# Reading a Two-Helix Binder Against Ribosome Recycling Factor

The target, ribosome recycling factor from a Parcubacteria bacterium: MEIPDFKNKLKEVSNFLSSELSKIRSGRATPALVEDILVDYFGAKTPIKGLAGISSLDARTLVIEPWDKNAVESIAKAIAGAGIGSQPIVNGNAIRVALSQLTEERRKELIKIVSQKMEEAKIRARRLRDEAVKDIQQEKSEDIKFRKKEEIEKTMKENNQVLDELKNKKEKELMS

The starting binder, 64 residues long: MTIKERLELAKEVLQILLRALYKASKKLEESNGDDAEEIKKEIKMLKSSVENITKLIKKLEKMQ

Modelled complex:
Amino acid sequence: MEIPDFKNKLKEVSNFLSSELSKIRSGRATPALVEDILVDYFGAKTPIKGLAGISSLDARTLVIEPWDKNAVESIAKAIAGAGIGSQPIVNGNAIRVALSQLTEERRKELIKIVSQKMEEAKIRARRLRDEAVKDIQQEKSEDIKFRKKEEIEKTMKENNQVLDELKNKKEKELMS
Amino acid sequence: MTIKERLELAKEVLQILLRALYKASKKLEESNGDDAEEIKKEIKMLKSSVENITKLIKKLEKMQ
Repeated sequence: MEIPDFKNKLKEVSNFLSSELSKIRSGRATPALVEDILVDYFGAKTPIKGLAGISSLDARTLVIEPWDKNAVESIAKAIAGAGIGSQPIVNGNAIRVALSQLTEERRKELIKIVSQKMEEAKIRARRLRDEAVKDIQQEKSEDIKFRKKEEIEKTMKENNQVLDELKNKKEKELMS
Repeated sequence: MTIKERLELAKEVLQILLRALYKASKKLEESNGDDAEEIKKEIKMLKSSVENITKLIKKLEKMQ
């Protein structure tokens, strides 16, 4: 395995971890939680994102602002039926939804899953490092072999830092 | 969503409204008068919604 190929495969490991961690919902208020909910709008099933602006008031509260007053009650009903938090509160043309916080028990479960996925990523990176080190043993020059080994270890250290940052960022997100 | 994606979605919503407006207009023509007032109210609501989505589309087109 050549050094550039090794670096590319390590990048794939960190990208895979990032993708896996993104599937873990933190319970934060984001438009993605409601924007695809279908609303009965003049006889057509229409996603909320087509009927309203969606924003976060704070970490646990969404604000839905329909551009069409005729959609307000239908949107509120659809959100209530989705069960993502408290009953929506209609205030004029705006709809507010308070999301449920993660229980302490569930938060601990998700943090454990983050750690498991991190460990899997480290195992894959270590396997790639071992393959790269094995291949450089065929180098005839001891000077070249030494320099290539140093580059492999430097790259591993940088990759482990990236993996640690991904894990720490996700854990912070879950503790919020 | 990008401005382009928001514009495409808004145009889809406009098509929904125009189709509903056409259907309501046909129902009014065929009405014997029993429910004509309710149909007229629906048409008024649909026209208001068409106006609002049209303003949104024009705003989004200027932002592209």

Ribosome recycling factor helps take ribosomes apart after translation ends. Everything said here about structure or binding is computed; none of it is measured.

## The site on the target

The binder lays two helices against a compact patch. The target offers Tyr41, Ala44, Thr46 and Pro47 from strands, Phe42, Trp67 and Asp68 from loops, and Lys49, Gly50, Leu51, Lys69 and Asn70 from helices. It is a mixed surface: aromatic rings beside charged and polar groups.

In the starting design, the binder's Met1 and Leu9 rest on the target's Lys49. Further along helix 1, Val13 reaches Gly50, Leu51 and Trp67, Ile16 meets Ala44, and Leu17 covers Tyr41 and Phe42. On helix 2, Met45 contacts Asn70, Leu46 contacts Phe42, Ser49 hydrogen-bonds to Asp68 and Asn70, and Ile53 and Leu56 lie against Trp67. This design is the first parent.

## Helix 2 beside Phe42, Asn70 and Trp67

Good or bad for binding: Met45Glu + Leu46Ile + Ile53Glu on the binder's helix 2?

Bad: the mutant is predicted to bind far worse, so the parent stays. Met45 contacts the target's Asn70, Leu46 its Phe42 and Ile53 its Trp67. The model finds no reliable placement for the mutant, so its new contacts cannot be read. A likely reason is that two glutamates put charge where greasy side chains had met the target.

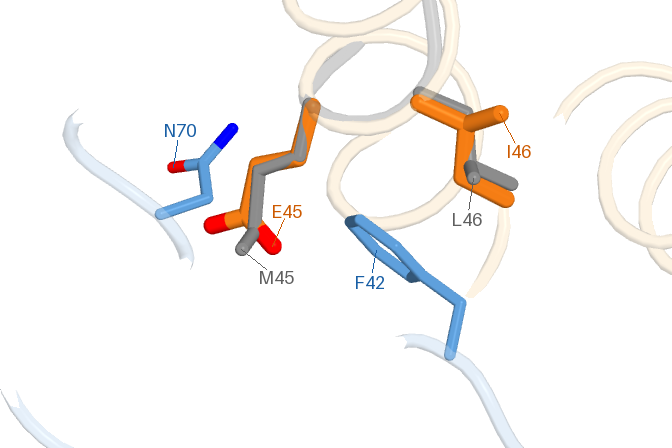
Met45Glu and Leu46Ile, laid onto the parent's pose, near the target's Phe42 and Asn70; old side chains are gray, new ones orange and target residues blue. Only one of the repeated predictions is pictured each time, with dashes for its possible hydrogen bonds; the text counts only contacts that most of the models share.

Does Met45Lys + Leu56His, also on helix 2, strengthen the binding of the binder to the target?

Yes, it is predicted to strengthen binding, and this mutant becomes the parent. Lys45 keeps the backbone hydrogen bond to the target's Asn70 and adds contact with Phe42. His56 still lies against Trp67, as Leu56 did, and the binder's Asn52 now touches Asp68. Perhaps lysine's long, flexible chain helps it reach both neighbors, but the two substitutions are not separated.

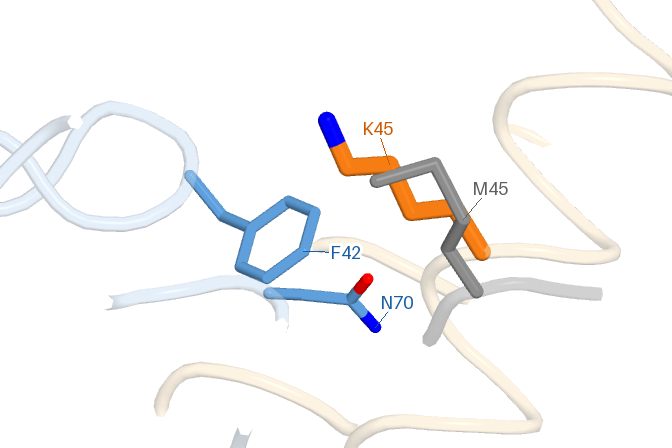
Met45Lys beside the target's Phe42 and Asn70.

Evaluate Lys45Phe + Ser48His + Asn52Gly on helix 2: better binder, worse binder, or equivalent?

Worse binder, and by a large margin, according to the prediction; the parent is kept. Phe45 retains only the backbone hydrogen bond to the target's Asn70, losing the side-chain contacts with Phe42 and Asn70. His48 has no steady contact, where Ser48 had grazed Asn70. Gly52 gives up the hydrogen bond to Asp68, plausibly because glycine has no side chain to offer.

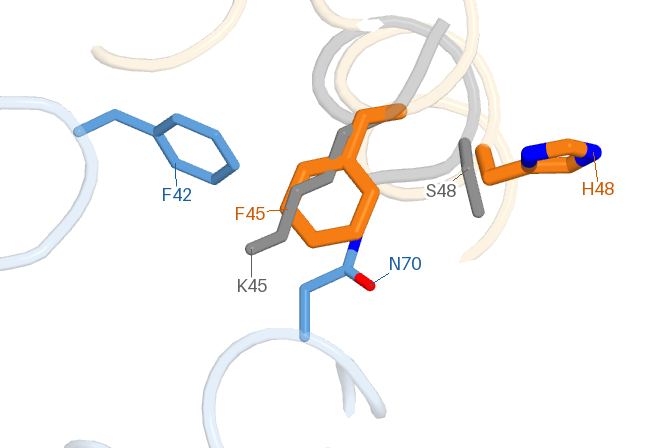
Lys45Phe and Ser48His, with the target's Phe42 and Asn70.

## Across both helices, from Lys49 to Trp67

Rate Val13Asp + Lys45Arg + His56Tyr, one substitution on helix 1 and two on helix 2, as a modification to the binder's binding.

Harmful, most likely: predicted binding is far weaker, and the parent remains. Val13 touches the target's Tyr41, Gly50 and Leu51, Lys45 meets Phe42 and Asn70, and His56 covers Trp67. In the mutant the binder adopts a different pose, and all three new residues lack steady contact. Asp13 is a plausible culprit, since it puts a charge in a greasy spot, though the trial cannot isolate it.

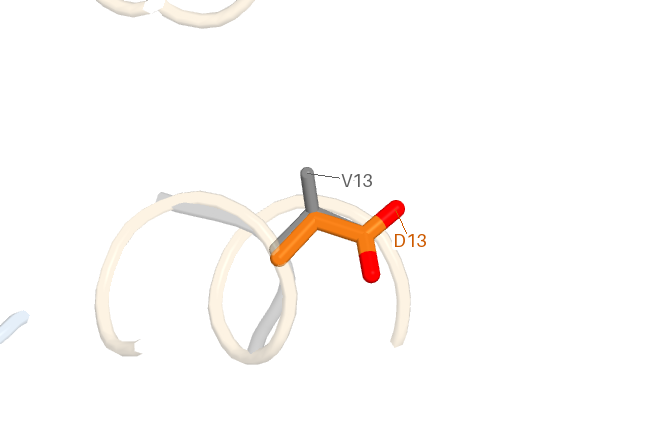
Val13Asp, with the old binder laid onto the new pose; no target residue is close enough to be drawn.

Good or bad for binding: Met1Thr + Leu9Phe + Ser49Asn, spanning the first loop and both helices?

Bad, with a large predicted loss; the parent is unchanged. Met1 and Leu9 rest on the target's Lys49, Leu9 also on Gly50, while Ser49 touches Phe42 and hydrogen-bonds to Asp68 and Asn70. No trustworthy pose emerges for the mutant. The larger side chains at 9 and 49 may fit poorly, but the model does not show how.

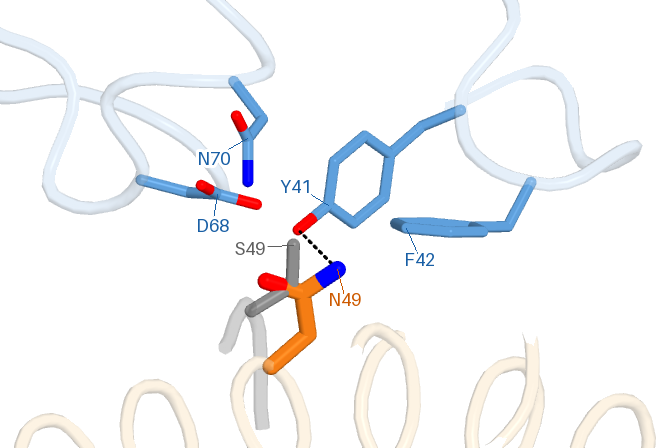
Ser49Asn near the target's Tyr41, Phe42, Asp68 and Asn70.

Does Leu17Ala + Leu46Ala + Ile53Met, on facing stretches of the two helices, strengthen the binding of the binder to the target?

Yes, stronger binding is predicted, and the mutant becomes the parent. Ala17 and Ala46 both still touch the target's Phe42, although Ala17 gives up Tyr41. Met53 grazes Tyr41, Gly50, Trp67 and Asp68, where Ile53 had no steady contact. Nearby, Ile16 gains Tyr41, Ala20 gains Phe42 and Ser48 gains a hydrogen bond to Asn70, while Val13 loses Leu51. Smaller side chains may let the helices sit closer, but credit belongs only to the set.

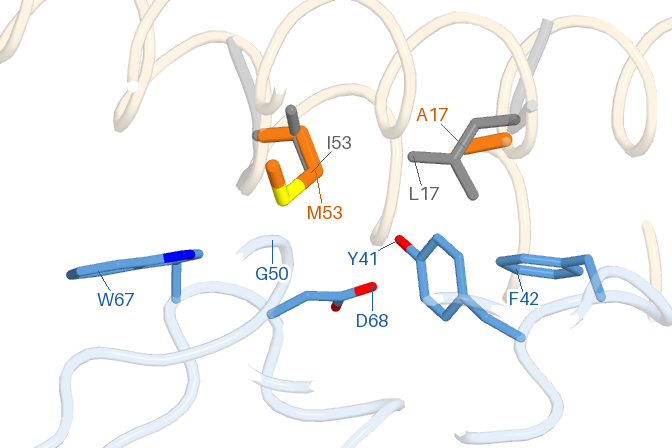
Leu17Ala and Ile53Met, with the target's Tyr41, Phe42, Gly50, Trp67 and Asp68.

Evaluate Leu9Tyr on helix 1 + Ser49Asp on helix 2: better binder, worse binder, or equivalent?

Worse binder, far worse by prediction, so the parent holds. Leu9 covers the target's Lys49 and Gly50; Ser49 contacts Phe42 and hydrogen-bonds to Asp68 and Asn70. The mutant has no dependable pose to compare. One likely problem is repulsion between Asp49 and the target's own Asp68.

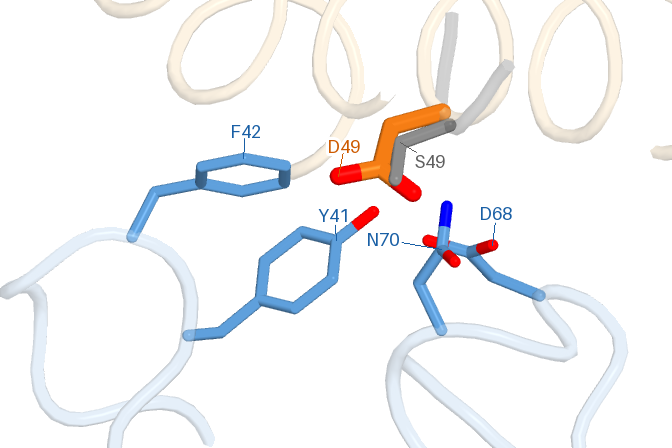
Ser49Asp, laid onto the parent's pose, near the target's Tyr41, Phe42, Asp68 and Asn70.

## Around Phe42

Rate Ala20Leu on helix 1 + Lys45Pro on helix 2 as a modification to the binder's binding.

Harmful, most likely: the mutant is predicted to bind less well, and the parent stays. Leu20 still touches the target's Phe42, as Ala20 did. Pro45 keeps the backbone hydrogen bond to Asn70 but loses the side-chain contacts, while Ala46 leaves Phe42 and Ser48 loses its hydrogen bond to Asn70. Proline generally disrupts helices, which may explain the disturbance around it.

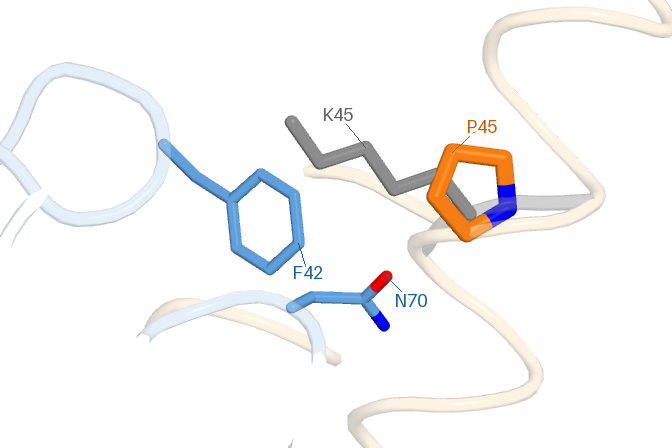
Lys45Pro beside the target's Phe42 and Asn70.

Good or bad for binding: Met1Leu in the first loop + Ala17Thr on helix 1?

Neither good nor bad: predicted binding is about the same, and the parent is retained. Leu1 only grazes the target's Lys49, a weaker contact than Met1 makes. Thr17 keeps Phe42 and adds Tyr41. The small gain and small loss may offset each other.

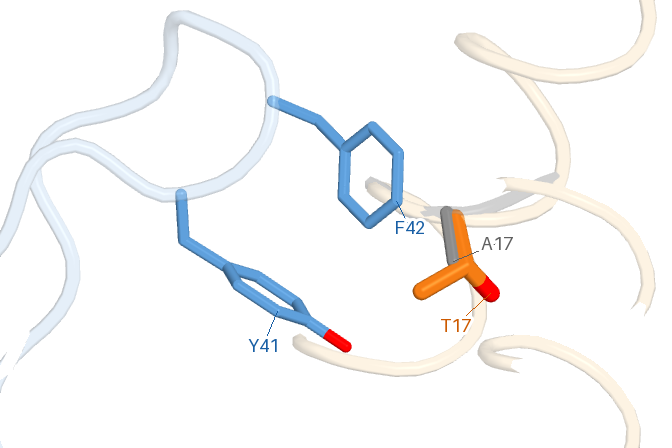
Ala17Thr near the target's Tyr41 and Phe42.

## From the Lys49 end to the Phe42 patch

Does Leu9Val on helix 1 + Ala46Leu + Ser49Gly on helix 2 strengthen the binding of the binder to the target?

No, binding is predicted to get much weaker, so the parent stands. Val9 only brushes the target's Gly50 and loses Lys49. Leu46 still meets Phe42. Gly49 loses the hydrogen bonds to Asp68 and Asn70, as expected without serine's hydroxyl. Elsewhere, Ile16 leaves Tyr41, Ala20 leaves Phe42 and Asn52 loses its hydrogen bond to Asp68.

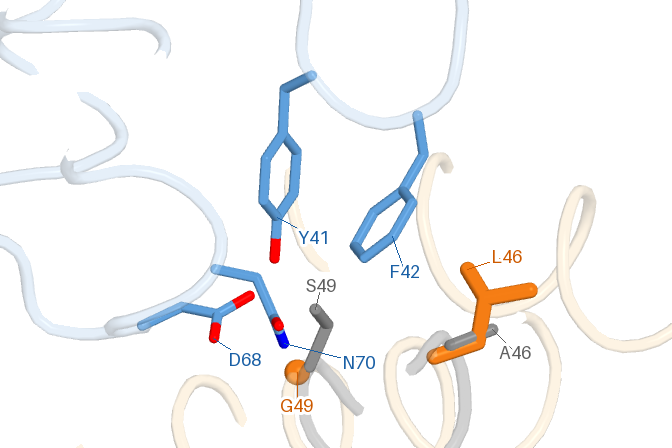
Ser49Gly and Ala46Leu, with the target's Tyr41, Phe42, Asp68 and Asn70.

Evaluate Leu9Tyr + Ala17Met, both on helix 1: better binder, worse binder, or equivalent?

Worse binder, with a large predicted drop; the parent is not replaced. Tyr9 gains a hydrogen bond to the target's Lys49 but loses Gly50, and Met17 touches both Tyr41 and Phe42. Meanwhile Ile16 loses Tyr41, Lys45 loses Phe42 and Ser48 loses its hydrogen bond to Asn70. The bulkier pair may push neighboring residues off the surface.

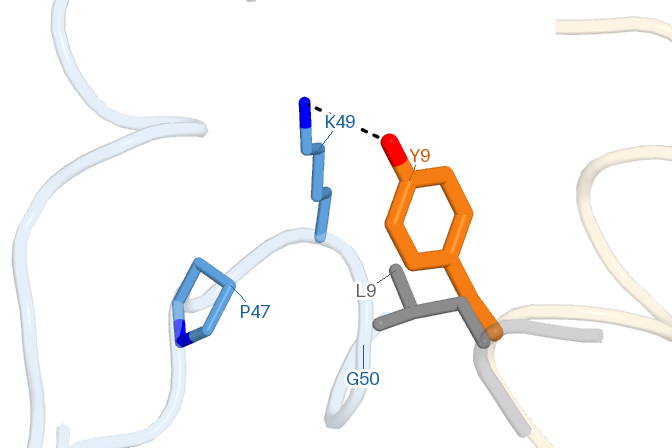
Leu9Tyr near the target's Pro47, Lys49 and Gly50.

Rate Leu9Trp + Ile16Ser on helix 1, with Ala46Gln on helix 2, as a modification to the binder's binding.

Harmful, most likely: binding is predicted to be weaker, and the parent remains. Trp9 keeps the target's Lys49 and Gly50 and adds Pro47; Val13 gains Leu51 and Met53 gains Asp68. Against that, Ser16 loses Ala44 and Lys45 loses Phe42, while Gln46 still touches Phe42. Polar side chains at 16 and 46 may suit this greasy area less well.

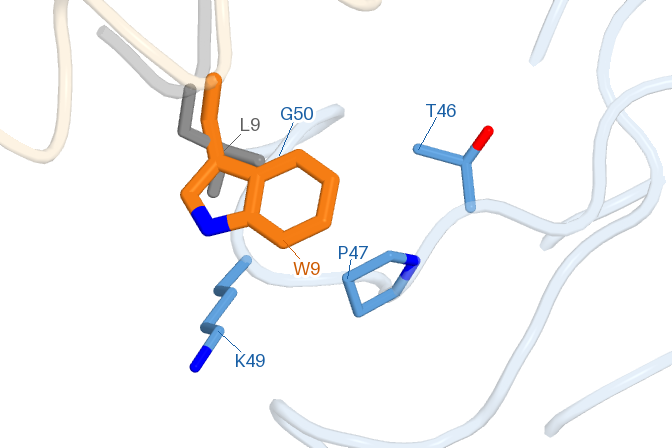
Leu9Trp, with the target's Thr46, Pro47, Lys49 and Gly50.

Good or bad for binding: Met1Lys in the first loop + Lys45Ser + His56Ala on helix 2?

Bad: weaker binding is predicted, and the parent is kept. Lys1 loses steady contact with the target's Lys49, plausibly because like charges repel. Ser45 hydrogen-bonds to Asn70 through both backbone and side chain but no longer reaches Phe42, and Ser48 loses its bond to Asn70. Ala56 still touches Trp67. New contacts, including a salt bridge from the binder's Arg6 to the target's Glu35, do not rescue the prediction.

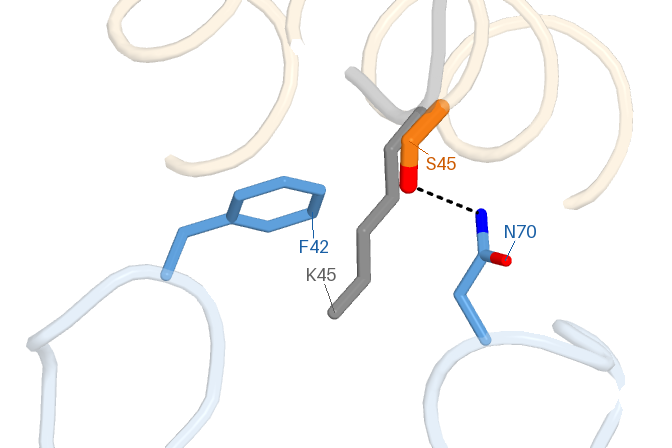
Lys45Ser beside the target's Phe42 and Asn70.

Does Met1Phe in the first loop + Ala46Leu + His56Met on helix 2 strengthen the binding of the binder to the target?

No, binding is predicted to get far weaker, and the parent stays. Yet Phe1 still rests on the target's Lys49, Leu46 on Phe42 and Met56 on Trp67, and Val13 even gains Leu51. These contacts do not explain the drop; crowding by larger side chains is only a possibility.

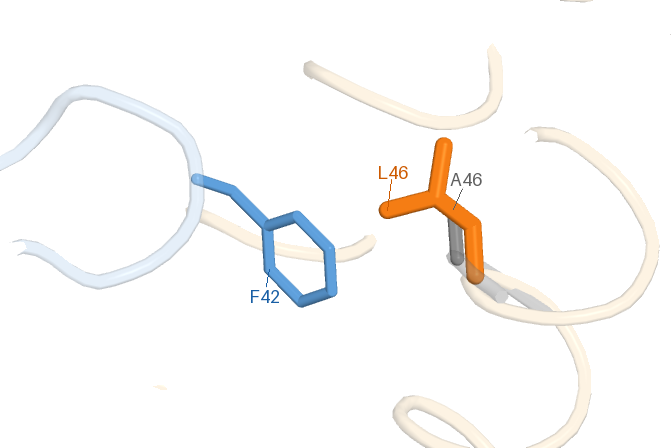
Ala46Leu near the target's Phe42.

## The polar edge at Asp68 and Asn70, and back to Lys49

Evaluate Lys45Arg + Asn52Ala, both on helix 2: better binder, worse binder, or equivalent?

Equivalent, as far as the prediction can tell, so the parent is retained. Arg45 keeps Lys45's contacts with the target's Phe42 and Asn70 and adds a side-chain hydrogen bond to Asn70's backbone. Ala52 still touches Asp68 but loses Asn52's hydrogen bond to it. Arginine, long and positive like lysine, probably serves as a close stand-in.

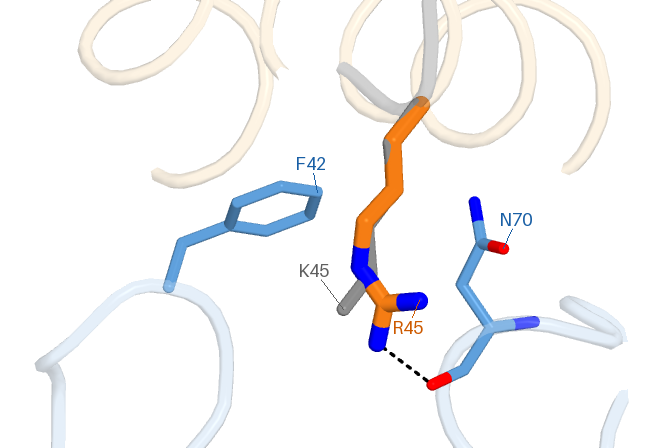
Lys45Arg beside the target's Phe42 and Asn70.

Rate Ser49Met + Asn52Phe, both on helix 2, as a modification to the binder's binding.

Harmful, most likely, and severely so by prediction; the parent holds. Ser49 hydrogen-bonds to the target's Asp68 and Asn70 and touches Phe42, while Asn52 hydrogen-bonds to Asp68. The mutant settles into no reliable pose. Swapping two small polar residues for large greasy ones probably suits this polar edge badly.

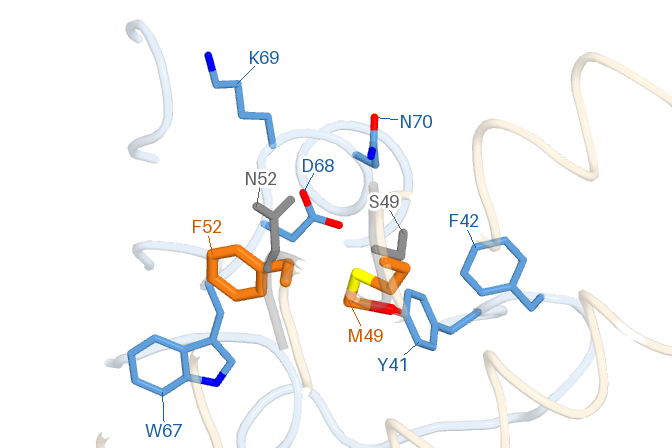
Ser49Met and Asn52Phe, with the target's Tyr41, Phe42, Trp67, Asp68, Lys69 and Asn70.

Good or bad for binding: Leu9Ile on helix 1 + Asn52Ala on helix 2?

Neither good nor bad: predicted binding stays about the same, and the parent is unchanged. Ile9 keeps the target's Lys49 but loses Gly50. Ala52 still touches Asp68 without the hydrogen bond. Isoleucine is close to leucine in size and greasiness, which may be why the change is tolerated.

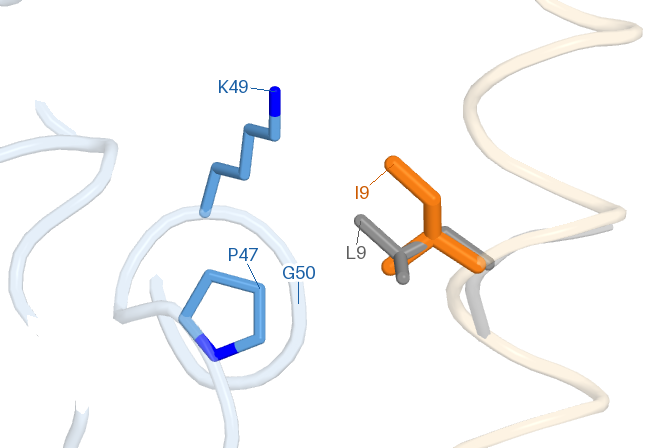
Leu9Ile near the target's Pro47, Lys49 and Gly50.

## What this target wants from a binder

The best design overall carries Leu17Ala, Met45Lys, Leu46Ala, Ile53Met and Leu56His, and is predicted to bind far better than the start: MTIKERLELAKEVLQIALRALYKASKKLEESNGDDAEEIKKEIKKAKSSVENMTKHIKKLEKMQ

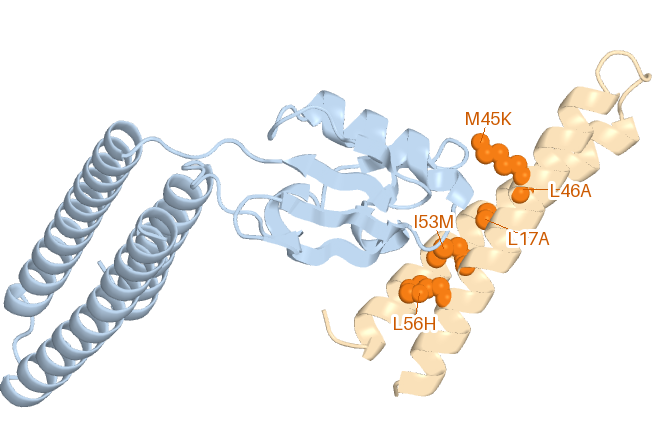
The whole complex, target pale blue and binder pale orange, with the side chains that differ from the start as orange spheres.

The predictions favor a greasy, medium-sized residue at binder position 9, against the target's Lys49 and Gly50. Leucine serves and isoleucine appears tolerated, while valine and the aromatics appear only in weaker mutants. At position 1, methionine or leucine seems acceptable; threonine, lysine and phenylalanine all come with losses, though never alone.

Around Phe42, small residues at 17 and 46 look favorable. Alanine works at both and threonine seems acceptable at 17, whereas both mutants that restore leucine at 46 do poorly. Position 45 favors a long, basic side chain that reaches Phe42 and Asn70: lysine, or arginine when the rest of the interface is intact. Keeping its backbone hydrogen bond is not enough.

Serine at 49 is the clearest polar preference, bonding to Asp68 and Asn70. Asparagine, aspartate, glycine and methionine all accompany large predicted losses, always with other substitutions. Position 52 is more forgiving: alanine is tolerated despite the lost hydrogen bond, but glycine and phenylalanine fall in much weaker mutants. Histidine at 56 lies against Trp67 in the best design, though its own contribution is never isolated.

What to avoid, then, is acidic charge at 13, 45, 49 or 53, and bulk at 46 or 49. These are cautions drawn from combined substitutions, not verdicts on single residues.